# Refining an antibody Fv against an HTH cro/C1-type protein

The target is an HTH cro/C1-type domain-containing protein from Oscillospiraceae.

Target sequence: MKKEIRIPAYKRIWCKIRYYQQLNDITNETLAKYLNISVRTLSTYDKDAKNLTLGSIDGFLYNTGLSLEQLNTL

Starting heavy (HC) and light (LC) variable domains, each numbered sequentially: VH: EVQLVESGGGLVQPGGSLRLSCVASGFTFSSSDMNWVRQAPGKGLEWLSYIDSSGSSTYYADSVKGRFTISRDNAKNSMYLQMNSLRAEDTAVYYCVRRNLIIRPEKPRSLSQSWGQGTLVTVSS VL: DIVMTQSPLSLPVTPGEPASISCRSSQSLTSVNINFLDWYLQKPGQSPQLLIYLASKRFSGVPDRFSGSGSGTDFTLKISRVEAEDVGVYYCMQAWDDRTFGQGTRLEIK

Predicted structure:
């Protein structure tokens, strides 16, 4: 197994979604609605976000008003 | 400067109803998520309810679910809490709260948080 | 529901001395290198105010004598030298799910 200095892109994006959520007081139910996933799936992505889709990310950006660049630079 | 002003508190009998208002100024209300937090006298804080900027998504703590309704009128810069079937344990100071990450070009991002002064609701026979 | 437990619940402190408040959660608040924990202070007669967010970041205007640390289920707020204006009730709050507060720690000057 390689060293852990590389962070997969889907993990970095998921971290920024959770970071934004916490800073803006967004509830888990609302976050799941924005991403068009279940609340249970949030916990799945906290462990491994490899199945996070661009469709879910687009739903989050649409509902929060963020651009992808803004999200990526949080 | 941001201001949040709650109103509508008072004395009400158990089983009664009351509507709280929060009037906001100093920021773009229609772009902000809003919250209610309450504190019973001599007790701790309870994060009670949330509404997103459009009003399409809401959240309620289990203690008030089914009895309280959060709403907003973005044209009036106002948020409301309709409280029905009130109980003695709903006696508290009710605060409106706003928390926002501010992202500006060429500036470090910053967190803003604002609380109103609170409005007292007393539920007593 | 995530239960937040603070200790001590009452903390008398001599001015100029350090203070430490513990907050423990019933499940981990750490994920993706983010600690979903905030600290608040409610001074007598005032609304609560944010002190620390993301477990360790000071909110704007909060003096450097306040610091936060911890991860997982164990978090600590420290005041390096307590001043008279620090009197009030300190709350930790989990921001992971449904935002719940600890019971509060009343800091008093003895």
């Amino acid at each position: 197994m390689k060293k852990e200095i590389r962070i997969p892109a889907y993990k970095r994006i998921w971290c920024k979604i959770r970071y934004y959520q916490q800073l803006n007081d967004i509830t888990n139910e609302t976050l799941a609605k924005y991403l068009n996933i279940s609340v249970r799936t949030l916990s799945t992505y906290d462990k491994d976000a490899k199945n996070l889709t661009l469709g879910s990310i687009d739903g989050f950006l649409y509902n929060t008003g963020l651009s992808l660049e803004q999200l990526n630079t949080l | 400067e941001v201001q949040l002003v709650e109103s509508g508190g008072g004395l009400v009998q158990p089983g009664g109803s009351l509507r709280l208002s929060c009037v906001a100024s100093g920021f773009t209300f229609s772009s902000s998520d809003m919250n209610w937090v309450r504190q019973a006298p001599g007790k701790g804080l309870e994060w009670l309810s949330y509404i997103d900027s459009s009003g399409s998504s809401t959240y309620y703590a289990d203690s008030v679910k089914g009895r309280f309704t959060i709403s907003r009128d973005n044209a009036k810069n106002s948020m409301y809490l309709q409280m029905n079937s009130l109980r003695a344990e709903d006696t508290a100071v009710y605060y409106c709260v706003r928390r926002n990450l501010i992202i500006r070009p060429e500036k470090p991002r910053s967190l803003s948080q604002s609380w109103g002064q609170g409005t007292l609701v007393t539920v007593s026979s | 529901d995530i239960v937040m437990t603070q200790s001590p619940l009452s903390l008398p402190v001599t001015p100029g001395e350090p203070a430490s408040i513990s907050c423990r959660s019933s499940q981990s608040l750490t994920s993706v290198n983010i600690n979903f924990l905030d600290w608040y202070l409610q001074k007598p007669g005032q609304s609560p105010q944010l002190l620390i967010y993301l477990a360790s970041k000071r909110f704007s205007g909060v003096p450097d004598r306040f610091s936060g640390s911890g991860s997982g289920t164990d978090f600590t707020l420290k005041i390096s030298r307590v001043e008279a204006e620090d009197v009030g009730v300190y709350y930790c709050m989990q921001a992971w799910d449904d935002r719940t507060f600890g019971q509060g720690t009343r800091l008093e000057i003895k």

Every structure and binding effect described here is a computer prediction, not a measurement.

## Step 1: HC Y59L

What happens when leucine replaces this CDR-H2 tyrosine?

Result: HC Y59L is predicted to bind far worse. The tyrosine rests against target T27, whereas the variant cannot be placed reliably on the target. The ring may help seat the starting design, but there are no trustworthy new contacts to compare.

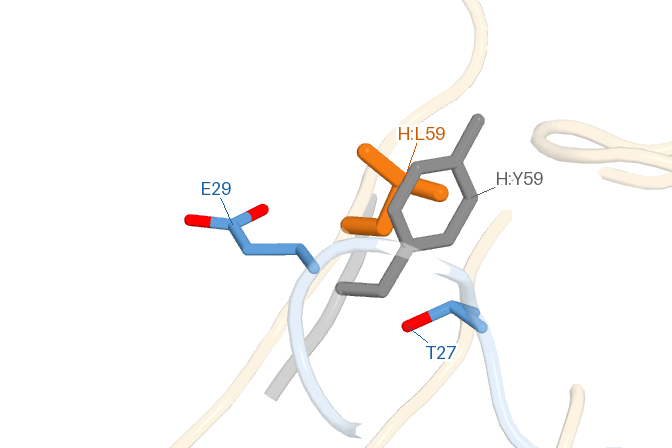
HC Y59L beside target T27 and E29, with the old side chain in gray, the new one in orange and target residues in blue. These views use one predicted model apiece and draw its polar contacts as dashes; some don't hold up in repeat predictions, and the text doesn't count them.

## Step 2: HC R104F

How does an aromatic ring fare in place of this CDR-H3 arginine?

Result: This variant is also predicted to bind far worse, so the starting design remains the current lead. HC R104 has no lasting target contact, and the variant's binding position is uncertain. The contacts do not explain the drop.

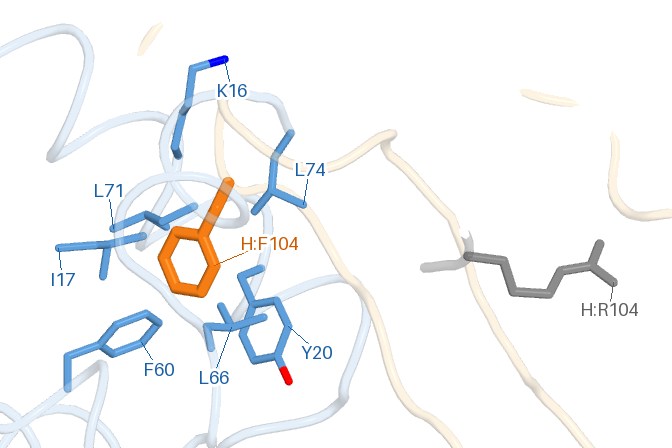
HC R104F overlaid on the starting pose, with target residues including Y20, L66 and L74.

## Step 3: HC D33N and LC S31A

What if a CDR-H1 aspartate becomes asparagine while a CDR-L1 serine becomes alanine?

Result: The pair is predicted to bind better, and both swaps enter the current lead. HC D33 only grazes target N24 and I26, but asparagine hydrogen-bonds to the backbone of target N24 and D25. HC N35 and HC Y50 also gain hydrogen bonds to D25, although HC R99 loses its hold on target L23 and HC R109 its bond to target Y19. LC position 31 stays peripheral.

Removing a negative charge near the target's acidic D25 plausibly helps, but neither swap is tested alone.

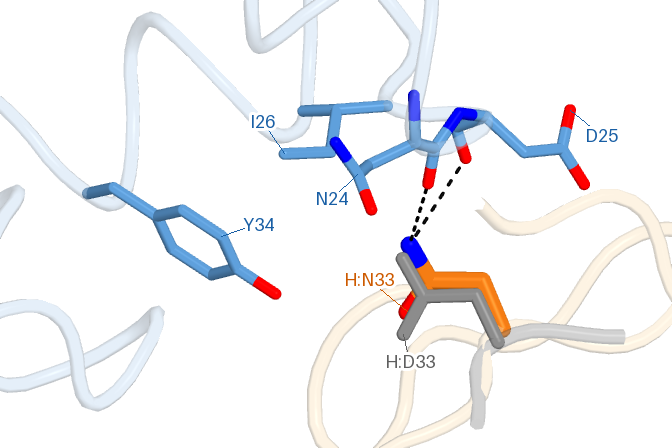
HC D33N with target N24, D25, I26 and Y34.

## Step 4: HC R104F

What does the swap from step 2 do in the current lead?

Result: Predicted binding is about the same, and the swap is left out. Neither side chain holds a target contact, though HC R99 again leans on target L23. The earlier penalty apparently depends on the surrounding sequence.

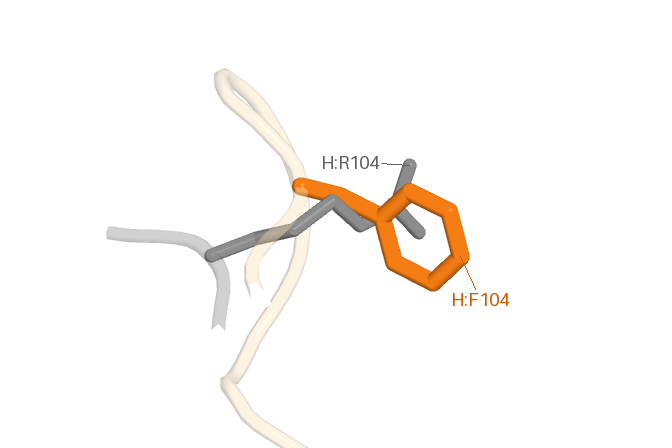
HC R104F, with no target residue near enough to show.

## Step 5: LC N35H

Does it matter if this CDR-L1 asparagine becomes histidine?

Result: LC N35H is predicted to bind about as well as the current lead, which stays unchanged. Both residues merely brush target Q22, so the ring seems to find nothing new to engage. Elsewhere, HC I103 loses contact with target L74.

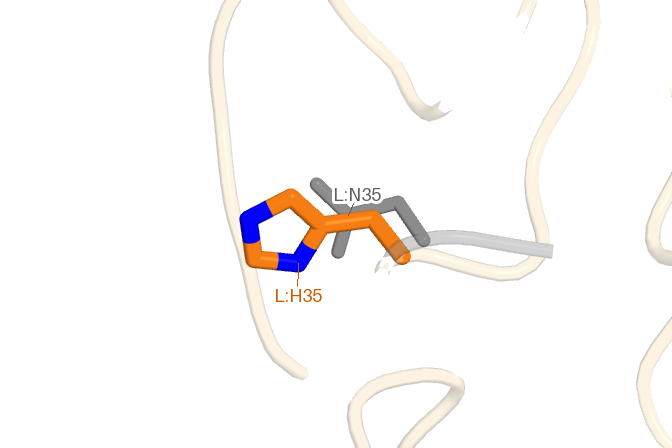
LC N35H, with no target residue within drawing range.

## Step 6: LC V32Y

What comes of enlarging a CDR-L1 valine to tyrosine?

Result: Predicted binding hardly moves, and valine stays. Valine sits against target C15 and R18. Tyrosine spreads across target K11, W14, C15 and D46 and hydrogen-bonds to the backbone of target Y45. However, it gives up R18, and HC Y50 loses its bond to the target D25 backbone. The gains and losses may cancel.

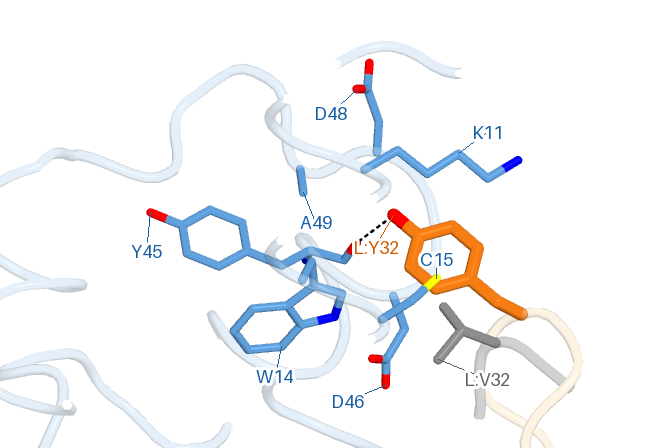
LC V32Y among target residues including K11, W14, C15, Y45 and D46.

## Step 7: HC L101F and HC I102E

How does CDR-H3 respond to a phenylalanine and a glutamate side by side?

Result: The variant is predicted to bind about equally well, and neither swap is kept. Like leucine, HC F101 lies against target L23 and bonds to target N24 through its own backbone. It also reaches target L74, but loses a backbone hydrogen bond to L23. HC I102 only skims N24, and glutamate finds no stable partner. Preserving the main contacts probably accounts for the even outcome.

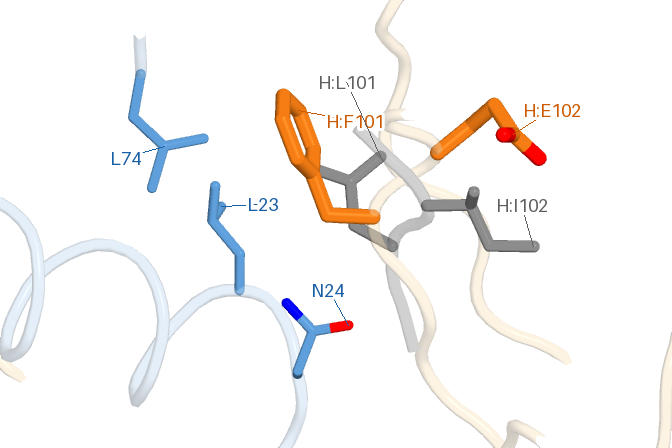
HC L101F and HC I102E with target L23, N24 and L74.

## Step 8: LC D97T

What is the effect of trading a CDR-L3 aspartate for threonine?

Result: Binding is predicted to be essentially unchanged, so aspartate remains. Both residues make only glancing contact with target T27 and N28, and threonine also grazes target E29. Charge appears to count for little at such a loosely engaged position.

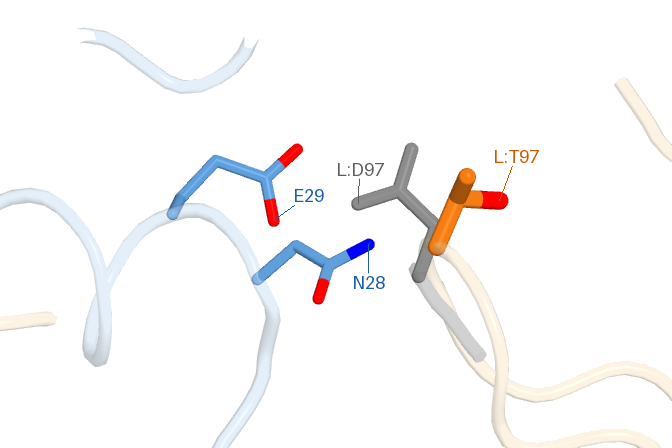
LC D97T near target N28 and E29.

## Step 9: HC R99K

Arginine and lysine are both positive, so how do they compare at the base of CDR-H3?

Result: With lysine the design is predicted to bind better, and it becomes the current lead. Both residues hydrogen-bond to the target Q22 backbone and lie against target D25. Lysine gives up arginine's salt bridge to D25, but adds packing against target L23 and a hydrogen bond from its own backbone to D25. On the other chain, LC R99 gains a bond to the D25 backbone. The slimmer lysine may let this stretch of the target settle more snugly.

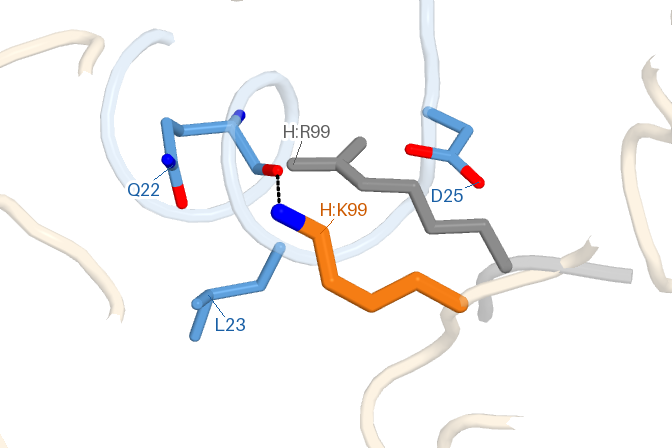
HC R99K with target Q22, L23 and D25.

## Step 10: HC N100V and LC F36L

What follows from putting valine in CDR-H3 and leucine in CDR-L1?

Result: Together they are predicted to bind far worse, and both are dropped. HC position 100 remains marginal to target L23 and N24. LC F36 covers target R18 and Q22, while leucine reaches only Q22. LC V32 also loses R18, though LC A31 picks it up. Losing a flat ring against these long side chains is a likely cause, but the HC swap cannot be excluded.

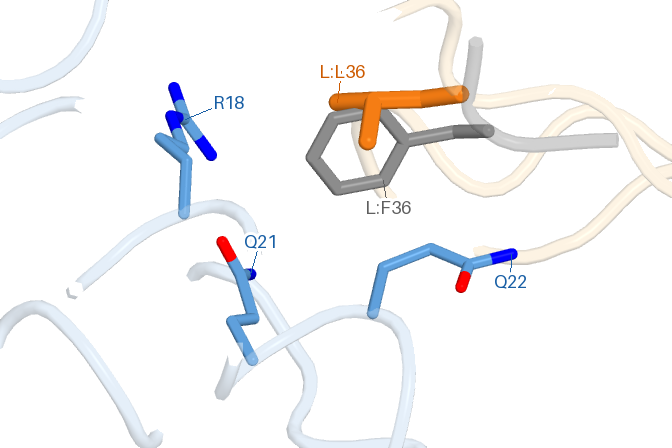
LC F36L with target R18, Q21 and Q22.

## Step 11: LC L54I

How does this CDR-L2 leucine compare with its isomer?

Result: The isoleucine version is predicted to bind far worse and is set aside. Leucine fits against target Y19, Q22 and L23 on one helix face, and isoleucine keeps only Q22. HC Y50 also comes away from target T30. Isoleucine branches closer to the backbone, which suggests that shape matters here even when size and hydrophobicity are matched.

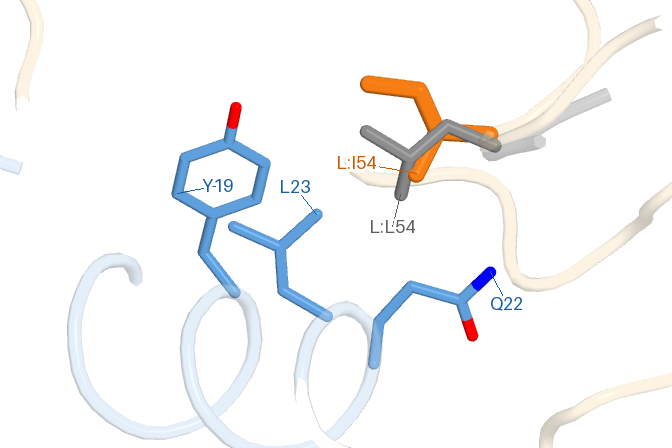
LC L54I facing target Y19, Q22 and L23.

## Step 12: HC K99H and HC L101F

What happens when histidine and phenylalanine enter CDR-H3 together?

Result: Far worse binding is predicted, and the current lead stands. The original residues engage target Q22 through D25, but the variant yields no dependable complex. Since HC L101F is tolerated in step 7, suspicion falls on histidine, which is shorter than lysine and mostly uncharged. This step does not isolate it, however.

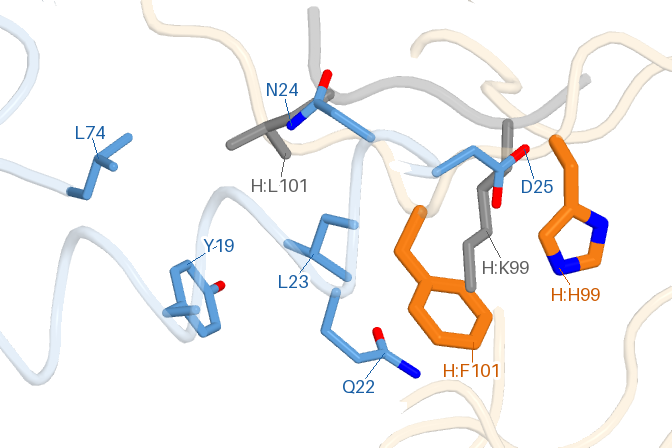
HC K99H and HC L101F overlaid on the current lead's pose, with target residues including Q22, L23, N24 and D25.

## Step 13: HC Y59L

How does the swap from step 1 behave alongside HC D33N, HC R99K and LC S31A?

Result: This time it is predicted to bind better, and it joins the current lead. By now the tyrosine has left target T27 and only grazes target E29, and leucine restores the T27 contact. HC D52 replaces HC Y50 against target T30, and LC A31 meets target R18, while LC R99 loses some contact with target D25. The intervening swaps may have shifted the fit so that a shorter side chain suits T27.

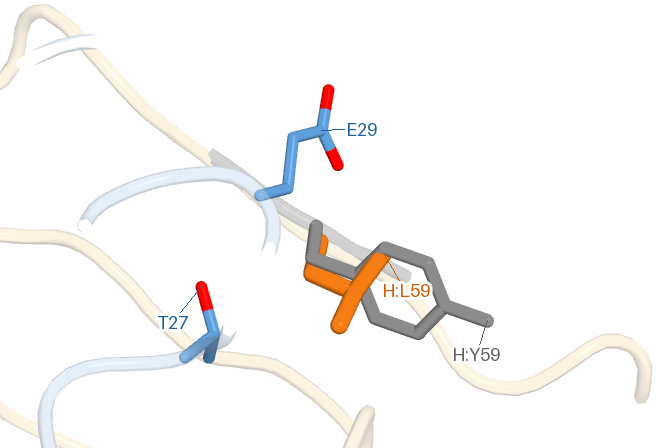
HC Y59L with target T27 and E29.

## Step 14: LC I34E

What does glutamate do in place of this CDR-L1 isoleucine?

Result: LC I34E is predicted to bind far worse, so isoleucine stays. It nestles against target R18, Y19 and Q22, whereas glutamate scarcely reaches Y19 and forms no salt bridge with R18. HC N33 and HC Y50 also lose contacts with target D25, although new hydrogen bonds appear at target Q22 and L23. Despite its arginine, this patch seems to call for nonpolar packing.

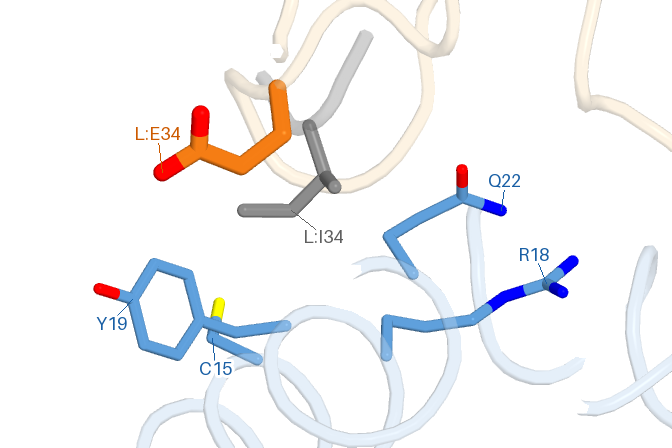
LC I34E with target C15, R18, Y19 and Q22.

## Step 15: HC N33R

What if this CDR-H1 position takes a positive charge?

Result: With arginine, the design is predicted to bind far worse, and asparagine is retained. HC N33 bonds to the target N24 backbone and rests on target D25, while the variant has no reliable placement. Arginine may simply be too long. Of the three residues tried here, the small neutral one appears to fit best.

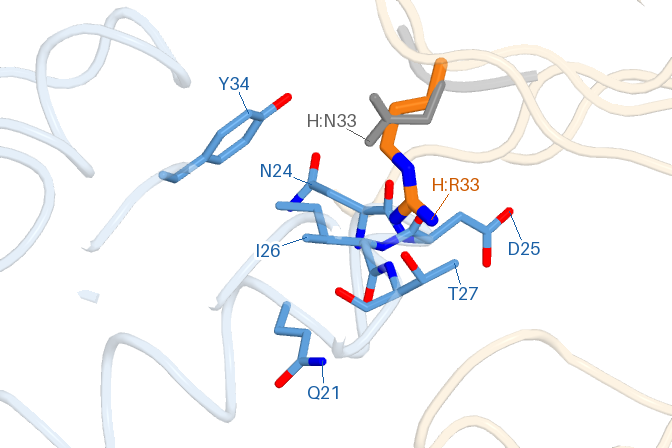
HC N33R overlaid on the current lead's pose, with target residues including N24, D25 and I26.

## The final design and what the target wants

The best design carries HC D33N, HC Y59L, HC R99K and LC S31A. It is predicted to bind far better than the start, with a confidently modelled interface.

Final sequence: VH: EVQLVESGGGLVQPGGSLRLSCVASGFTFSSSNMNWVRQAPGKGLEWLSYIDSSGSSTLYADSVKGRFTISRDNAKNSMYLQMNSLRAEDTAVYYCVRKNLIIRPEKPRSLSQSWGQGTLVTVSS VL: DIVMTQSPLSLPVTPGEPASISCRSSQSLTAVNINFLDWYLQKPGQSPQLLIYLASKRFSGVPDRFSGSGSGTDFTLKISRVEAEDVGVYYCMQAWDDRTFGQGTRLEIK

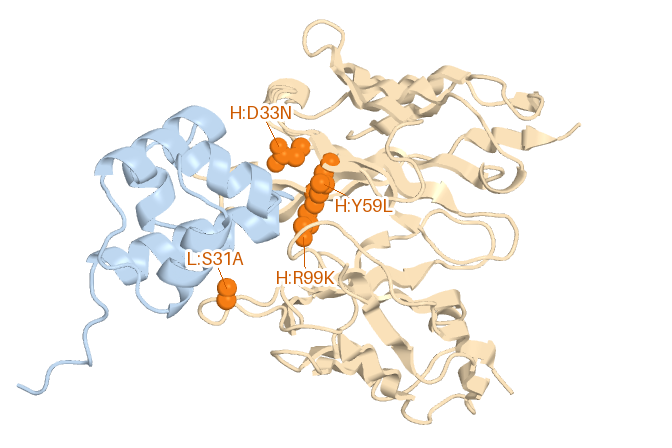
The final complex, with the target in pale blue, the binder in pale orange and the changed side chains as orange spheres.

Along the target helix bearing R18, Y19, Q22 and L23, the predictions favor closely fitted hydrophobic side chains: isoleucine at LC 34, leucine at LC 54 and probably an aromatic ring at LC 36. HC L101, HC L111 and LC Y53 also cover target L23, while LC D38 hydrogen-bonds to target Q22.

Around target N24 and D25, they favor a polar network. It includes a neutral amide at HC 33, hydrogen bonds from HC N35 and HC Y50, lysine over arginine at HC 99, and a salt bridge from LC R99. With this in place, leucine at HC 59 suits target T27.

The predictions argue against glutamate at LC 34, branching near the backbone at LC 54 and arginine at HC 33. The swaps tried at HC 104 and at LC 32, 35 and 97 bring no predicted gain. Overall, they favor matching shape and backbone hydrogen bonds over simply pairing opposite charges, and they reward retesting a swap once the rest of the interface has changed.